Fitting a nanobody to a charged helical face of a MoaD/ThiS family protein

A helical surface that mixes acidic, basic and nonpolar side chains poses an awkward chemical problem. A binder must cover the nonpolar parts while leaving neighbouring charges either paired or in water. The target here, a MoaD/ThiS family protein from Thermoprotei, presents such a surface, and the binder is a nanobody of 118 residues. Nothing is measured in the laboratory: all structures and binding effects are computed predictions.

Target sequence: MKVKIRLYALLKDLYGLSEEVLEFNEDRVSVEKILQKISEKNDKIRDFMRSRGESIIILLNGVYAPPDTLVRDGDTLDLLPPASGGS

Starting nanobody: QVQLQESGGGLVQAGGSLRLSCAASGTIDSIKTIGWYRQAPGKERELVAGITFLGRTNYADSVKSRFTISRDNAKNTVYLQMNSLKPEDTAVYYCAARTFDDPDYQYWGQGTQVTVSS

This is the structural model for those sequences.
């Protein structure tokens, strides 16, 4: 499956790209697996996920999605940092 | 492959506290969940507390408010702070982890004995 990720604000700065298409062998993967995948690729993202990952706002096709939500081929995932001072 | 090493067990009087440590090594970036199970003699192994990749925690009802799970990402170590210990908390405590790559497989440490005397 293929998923487009879009990163905003601080997360974009840490990642170095505003968007990327990721590919997985599985037909469906969780949001949390996608976050783990980008954490493998980027130390700054990894450190953020480990320390403040619970605060990330996650939108799947524009709608809030819990981390265990399954993502399908062609989906778009928006990753936003928490508002100033937390969520 | 993930390796887990527990420490911090021992003998403590009721009402006391202990902190257990679980050092993780190997492919630690693949860890989906890591936490603690315990097994008392003659009982089934039960979940005590867990922490997810993003830092969400869960606890067994029997330990809620007394035990706290936390992690130190710089040391790749998960802690179980156990307060207000009771004799019924006496068990072997195991660190356990699941990975994103094989979610049905659970990695186990060797266990550490916690004994709470009255």
């Amino acid at each position: 499956m293929k998923v487009k990720i879009r990163l905003y604000a601080l997360l974009k700065d840490l990642y170095g790209l505003s968007e990327e298409v990721l590919e997985f062998n599985e037909d469906r993967v969780s949001v949390e697996k996608i976050l783990q995948k980008i954490s493998e690729k980027n130390d700054k993202i990894r450190d953020f996920m480990r320390s403040r990952g619970e605060s990330i706002i996650i939108l799947l096709n524009g709608v809030y999605a819990p981390p265990d939500t399954l993502v399908r081929d062609g989906d778009t995932l928006d990753l936003l940092p928490p508002a100033s001072g937390g969520s | 492959q993930v390796q887990l090493q527990e420490s911090g067990g021992g003998l403590v009087q009721a009402g006391g506290s202990l902190r257990l440590s679980c050092a993780a090594s190997g492919t630690i970036d693949s860890i989906k969940t890591i936490g603690w199970y315990r097994q008392a003699p003659g009982k089934e192994r039960e979940l005590v507390a867990g922490i997810t990749f993003l830092g969400r925690t869960n606890y067994a009802d029997s330990v809620k408010s007394r035990f706290t799970i936390s992690r130190d990402n710089a040391k790749n170590t998960v802690y179980l702070q156990m307060n207000s210990l009771k004799p019924e908390d006496t068990a072997v405590y195991y660190c356990a982890a699941r990975t994103f790559d094989d979610p049905d497989y659970q990695y186990w440490g060797q266990g550490t004995q916690v004994t709470v005397s009255s």

Residues are numbered sequentially along each chain, not by an antibody scheme. In the starting model, the binder's CDR2 lays Phe53 and Leu54 against the target's Glu32, Leu35 and Met49. From CDR3, Phe100 rests on the target's Glu32, Lys33 and Gln36, and Asp101 forms a salt bridge with that lysine. Asp29 in CDR1 makes a backbone hydrogen bond to the target's Gln36, while framework residues Arg71 and Asn73 bond to the backbone of its Arg50. Each mutant of the binder is compared with the parent sequence, meaning the best design up to that point.

Against the parent sequence, Phe53→Ile with Arg56→Thr, both in CDR2, is predicted to give a much poorer binder. Phe53 lies against the target's Glu32, Leu35, Gln36 and Met49, whereas Arg56 only grazes its Glu54 and Pro67. The mutant cannot be placed reliably. Loss of the broad ring is a plausible cause, but the edits are not separated.

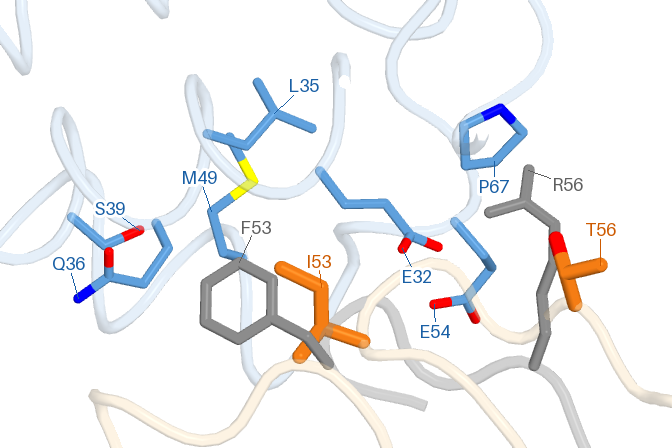
Phe53→Ile and Arg56→Thr near target Leu35, Gln36, Met49 and Glu54, with old side chains gray, new ones orange and target residues blue. Throughout, dashed lines are the polar contacts of just the one model drawn; the description keeps to bonds found in a majority of the models.

For the Asp29→Glu mutant, the computed verdict is an impaired binder. Aspartate bonds to the target's Gln36 through the backbone, and glutamate yields no dependable model. Since the edit keeps both charge and backbone, the contacts do not explain the loss.

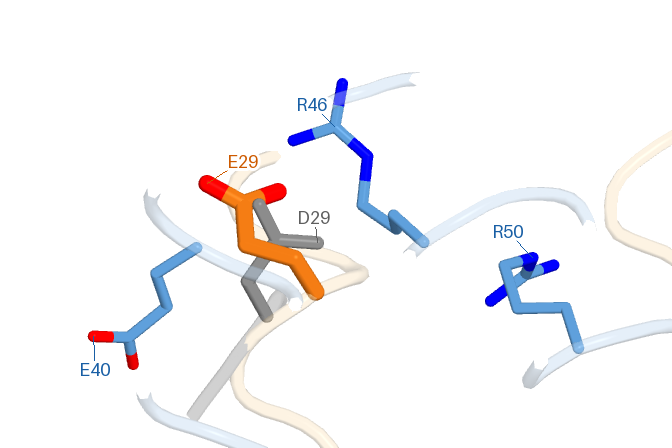
Asp29→Glu with target Glu40, Arg46 and Arg50.

If Thr52→Ile and Phe53→Leu are tested together, they are expected to fall far behind the parent. Thr52, in CDR2, only skims the target's Glu32. The mutant, whose position is unresolved, removes a hydroxyl beside that acid and again replaces the ring with an aliphatic group; either could be responsible.

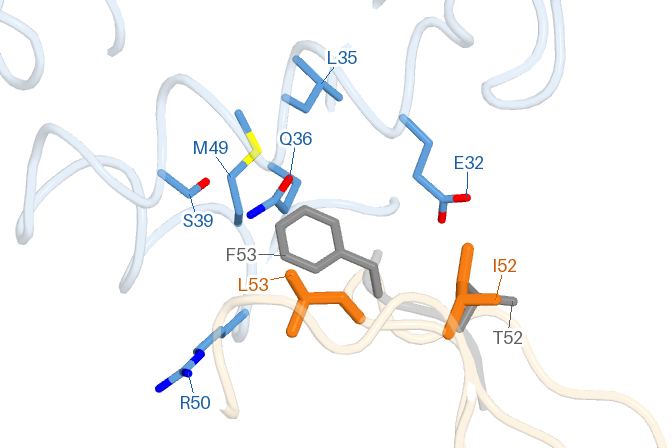
Thr52→Ile and Phe53→Leu, overlaid on the parent's pose, with target Glu32, Leu35, Gln36 and Met49.

Phe100→Trp is predicted to leave a far weaker binder than the parent. The phenyl ring packs against the target's Glu32, Lys33 and Gln36, and no convincing complex emerges with tryptophan. Aromatic character alone is evidently insufficient, perhaps because the larger indole fits this spot badly.

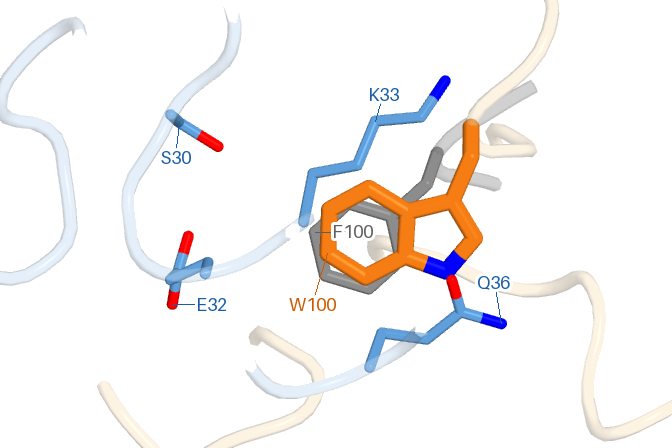
Phe100→Trp with target Glu32, Lys33 and Gln36.

The modelled verdict on Gly55→Arg is severe impairment. This CDR2 glycine just brushes the target's Glu54, so arginine might seem to offer a salt bridge, but the mutant finds no settled orientation. The long side chain may be hard to house, or the loop may need a backbone conformation that arginine disfavors.

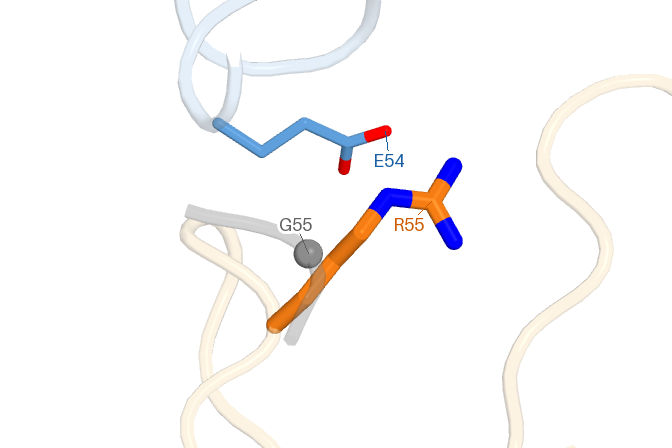
Gly55→Arg with target Glu54.

On testing, Thr52→Asp would be expected to trail the parent. The threonine's light contact is with the target's Glu32, and the mutant's placement is uncertain. Repulsion between neighbouring carboxylates is a reasonable inference.

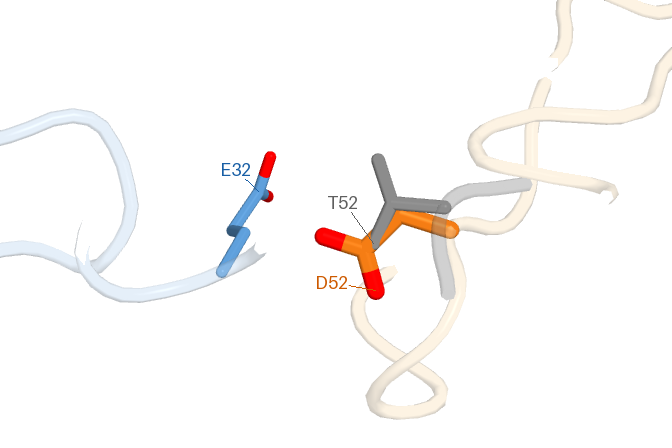
Thr52→Asp with target Glu32.

Relative to the parent, Ser30→Leu makes a much poorer binder in the prediction. This CDR1 serine has only marginal contact with the target's Gln36, and leucine gives no trustworthy model. A bulky nonpolar group may suit this polar edge badly, although so faint a contact explains little.

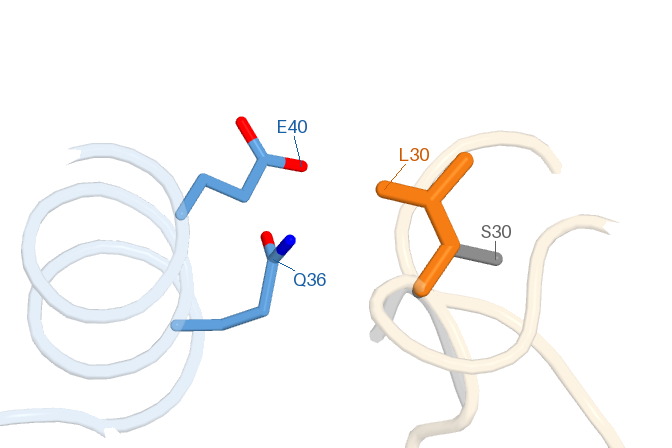
Ser30→Leu, overlaid on the parent's pose, with target Gln36 and Glu40.

For Gly55→Asn combined with Tyr105→Thr, the computed verdict is an improved binder, and this mutant becomes the parent. Where glycine merely brushed the target's Glu54, asparagine packs against Arg50, Ser51 and Glu54, hydrogen bonding to Glu54 and to the backbone of Ser51. The binder's Arg56 also settles against Glu54, while its Phe53 loses contact with the target's Glu32. Position 105, in CDR3, makes no lasting contact before or after. A compact amide that tolerates glycine-like conformations is the likelier source of the gain, but neither edit is tested alone.

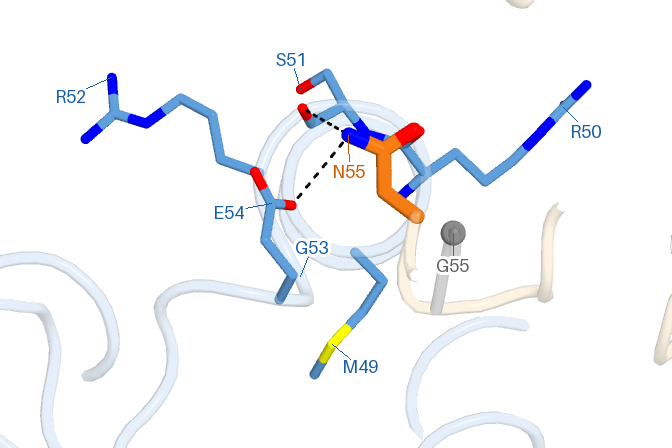
Gly55→Asn with target Arg50, Ser51 and Glu54.

If Arg56→Asn and Asp101→Arg are tested together, they are expected to finish well behind the new parent. Arg56 had packed against the target's Glu54 and Pro67, and Asp101 had paired with its Lys33. No reliable complex remains. Reversing the charge opposite a lysine is an obvious hazard, though the shorter residue at 56 may share the blame.

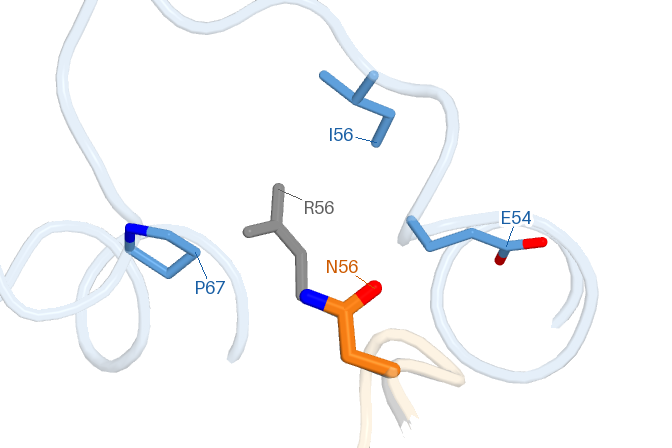
Arg56→Asn, overlaid on the parent's pose, with target Glu54 and Pro67.

Against the parent, Lys32→Tyr is predicted to weaken binding greatly. This CDR1 lysine lightly touches the target's Glu32, and with tyrosine the binder has no well-defined position. The positive charge may matter more than the slight contact suggests, or the ring may crowd the site.

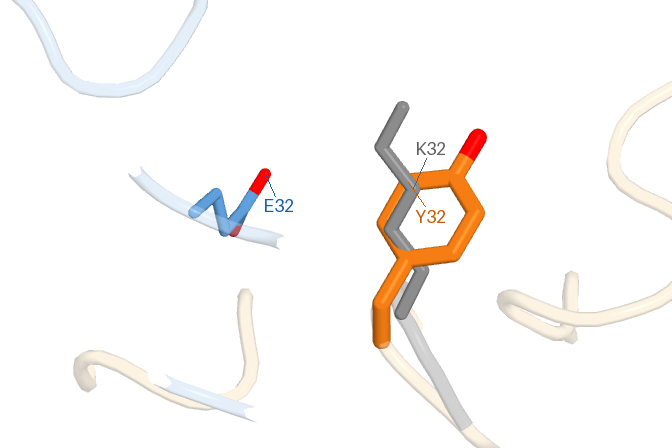
Binder Lys32→Tyr, overlaid on the parent's pose, with target Glu32.

The Phe100→Val mutant receives a computed verdict of heavy impairment. Valine is probably too short to span the target's Glu32, Lys33 and Gln36 as the ring does, and the model is again unreliable. Taken with tryptophan, this suggests a requirement for phenylalanine's size and shape.

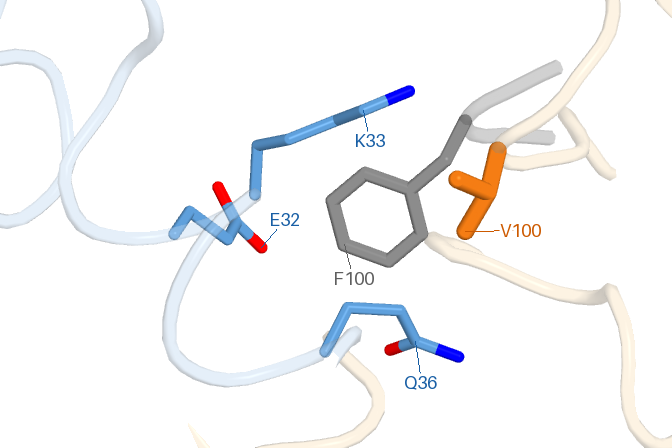
Phe100→Val with target Glu32, Lys33 and Gln36.

Put to the test, Asn55→Tyr is expected to land far behind the parent. It removes the amide that bonds to the target's Ser51 and Glu54, and no credible arrangement replaces the old one. As arginine also fared badly, position 55 appears to accept only small residues.

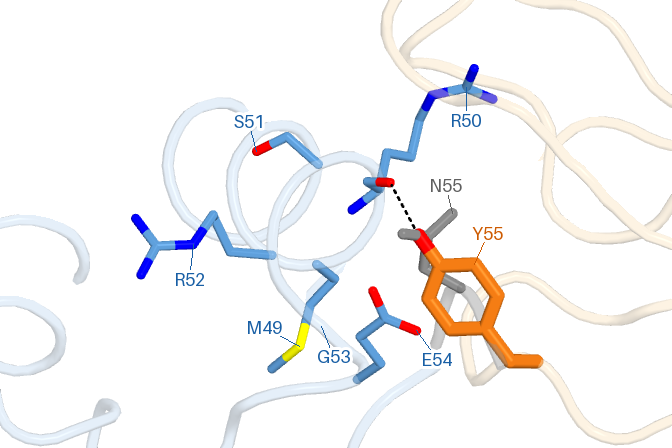
Asn55→Tyr with target Arg50, Ser51 and Glu54.

Phe53→Thr is predicted to produce a much poorer binder than the parent. The ring now covers the target's Leu35, Gln36, Ser39, Met49 and Arg50, and with threonine the complex is unresolved. This single edit supports what the earlier pairs only suggested, that the patch needs a broad nonpolar side chain.

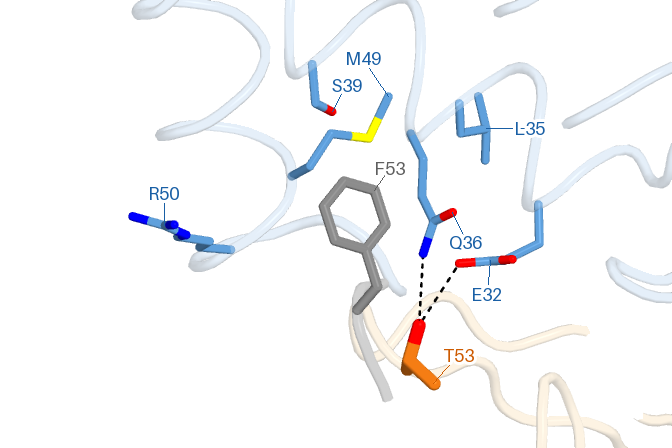
Phe53→Thr with target Leu35, Gln36, Ser39, Met49 and Arg50.

For Thr99→Tyr in CDR3, the modelled verdict is an improved binder, and the edit is carried forward. Neither residue holds a persistent contact with the target. Elsewhere, the binder's Ile28 gains packing against the target's Arg46 and Arg50 and a backbone hydrogen bond to the latter, while Asn73 releases Arg50 and Phe53 releases Leu35. The benefit seems indirect, possibly a shift in how the loops sit.

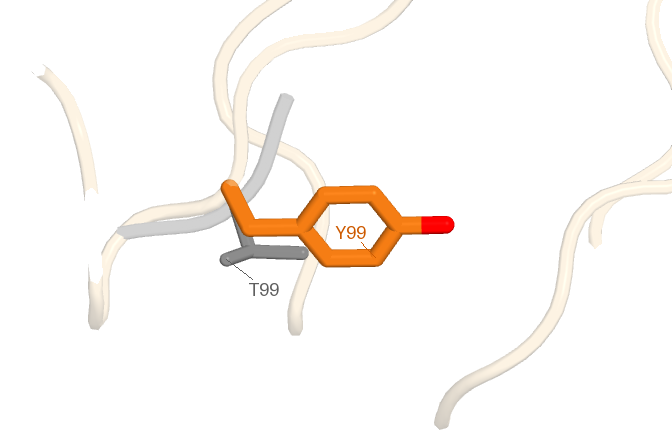
Thr99→Tyr, with no target residue near enough to be drawn.

If Ser30→Asn is tested, it is expected to come out about level with the parent, which is retained. Neither side chain engages the target consistently in this background. A small polar residue seems acceptable where leucine, in an earlier parent, was not.

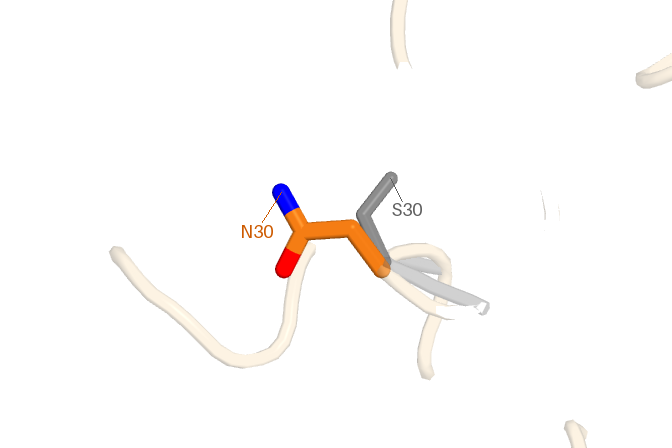
Ser30→Asn, with no target residue near enough to be drawn.

Against the parent, Arg56→Trp is predicted to leave binding essentially unchanged, and it is not adopted. Tryptophan keeps the packing against the target's Glu54 but loses that against Pro67. A positive charge therefore appears dispensable here, at least when another large side chain takes its place.

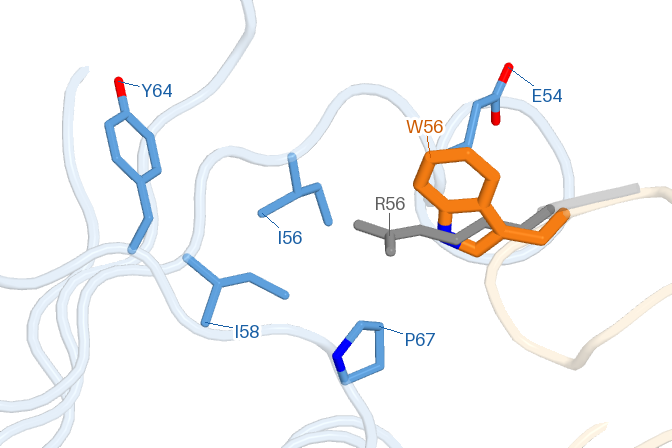
Arg56→Trp with target Glu54 and Pro67.

The computed verdict on Ile28→Phe in CDR1 is a badly impaired binder. The ring keeps contact with the target's Arg46 and Arg50 and reaches Met49, but the backbone hydrogen bond to Arg50 disappears. The binder's Asp29 gains a salt bridge to Arg46, Phe53 regains Leu35, and Asn73 bonds to Arg50 again. However, Leu54 loses the target's Met49, and Asn55 loses both its packing on Arg50 and its bond to Ser51. The larger residue seems to buy new contacts by displacing CDR2.

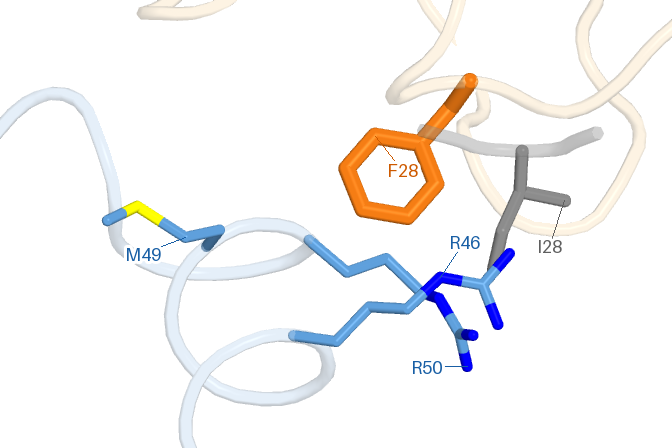
Ile28→Phe with target Arg46, Met49 and Arg50.

If tested, Leu54→Phe is expected to fall a long way behind the parent. The binder's leucine nestles among the target's Glu32, Leu35, Met49, Gly53 and Pro67, with a backbone-to-backbone hydrogen bond to Glu54. Phenylalanine gives no dependable placement, probably because a rigid ring cannot fit this hollow while preserving that bond.

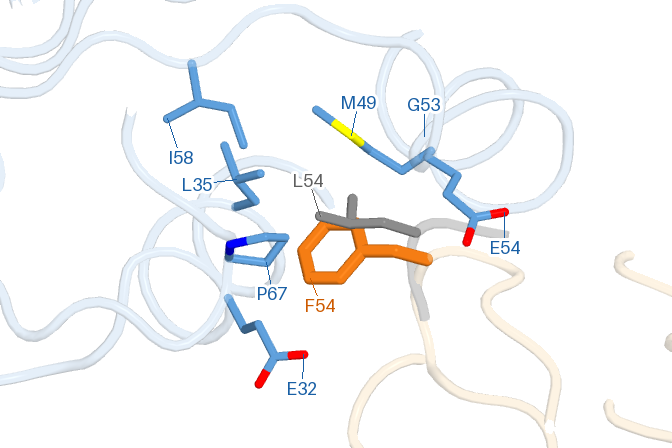
Leu54→Phe with target Leu35, Met49, Gly53, Glu54 and Pro67.

Against the present parent, Asp29→Glu is predicted to give a better binder, and it is kept. The backbone bond to the target's Gln36 survives, and the longer side chain adds packing against Glu40 and Arg46. The binder's Phe53 gains contact with Arg50 and gives up contact with Glu32. The same edit was unfavorable in the starting sequence, so its extra reach may pay only once the intervening edits have adjusted the interface.

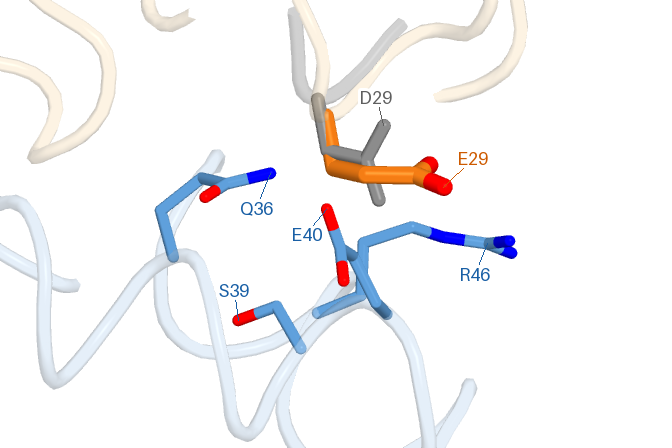
Asp29→Glu with target Gln36, Ser39, Glu40 and Arg46.

The best design overall thus carries Asp29→Glu, Gly55→Asn, Thr99→Tyr and Tyr105→Thr. It is predicted to bind far better than the starting nanobody, and its interface is modelled with confidence.

Final sequence: QVQLQESGGGLVQAGGSLRLSCAASGTIESIKTIGWYRQAPGKERELVAGITFLNRTNYADSVKSRFTISRDNAKNTVYLQMNSLKPEDTAVYYCAARYFDDPDTQYWGQGTQVTVSS

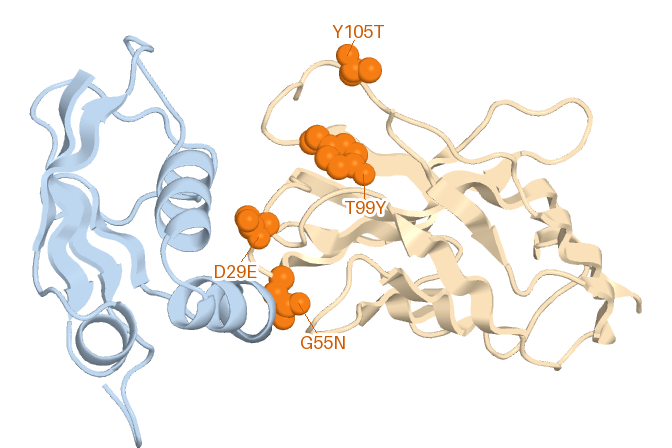
The final complex, with the target pale blue, the binder pale orange and side chains that differ from the start as orange spheres.

For this target, the predictions favor a closely fitted nonpolar core. The binder's Phe53 covers the target's Gln36, Ser39, Met49 and Arg50, its Leu54 fills the hollow by Leu35, Met49 and Pro67, and its Phe100 spans Glu32, Lys33 and Gln36. Every mutant that alters these residues is predicted to bind much worse, whether the replacement is larger or smaller.

Around the core, they favor a small hydrogen-bonding residue at binder position 55, facing the target's Ser51 and Glu54, and isoleucine over phenylalanine at 28, against Arg46 and Arg50. That last target residue also hydrogen bonds to the framework's Arg71, despite their like charges, and to the backbones of Asp72 and Lys75. The binder's Lys32 is best retained, since it forms a salt bridge with the target's Glu32 in the final model. Glutamate at 29 helps only in the later background, and tyrosine at 99 helps without steady contact. Position 56 tolerates arginine or tryptophan, and position 30 serine or asparagine. The predictions argue against bulky replacements at 28, 30, 54 and 55, against an acid at 52 beside the target's Glu32, and, less certainly, against a positive charge at 101 facing its Lys33.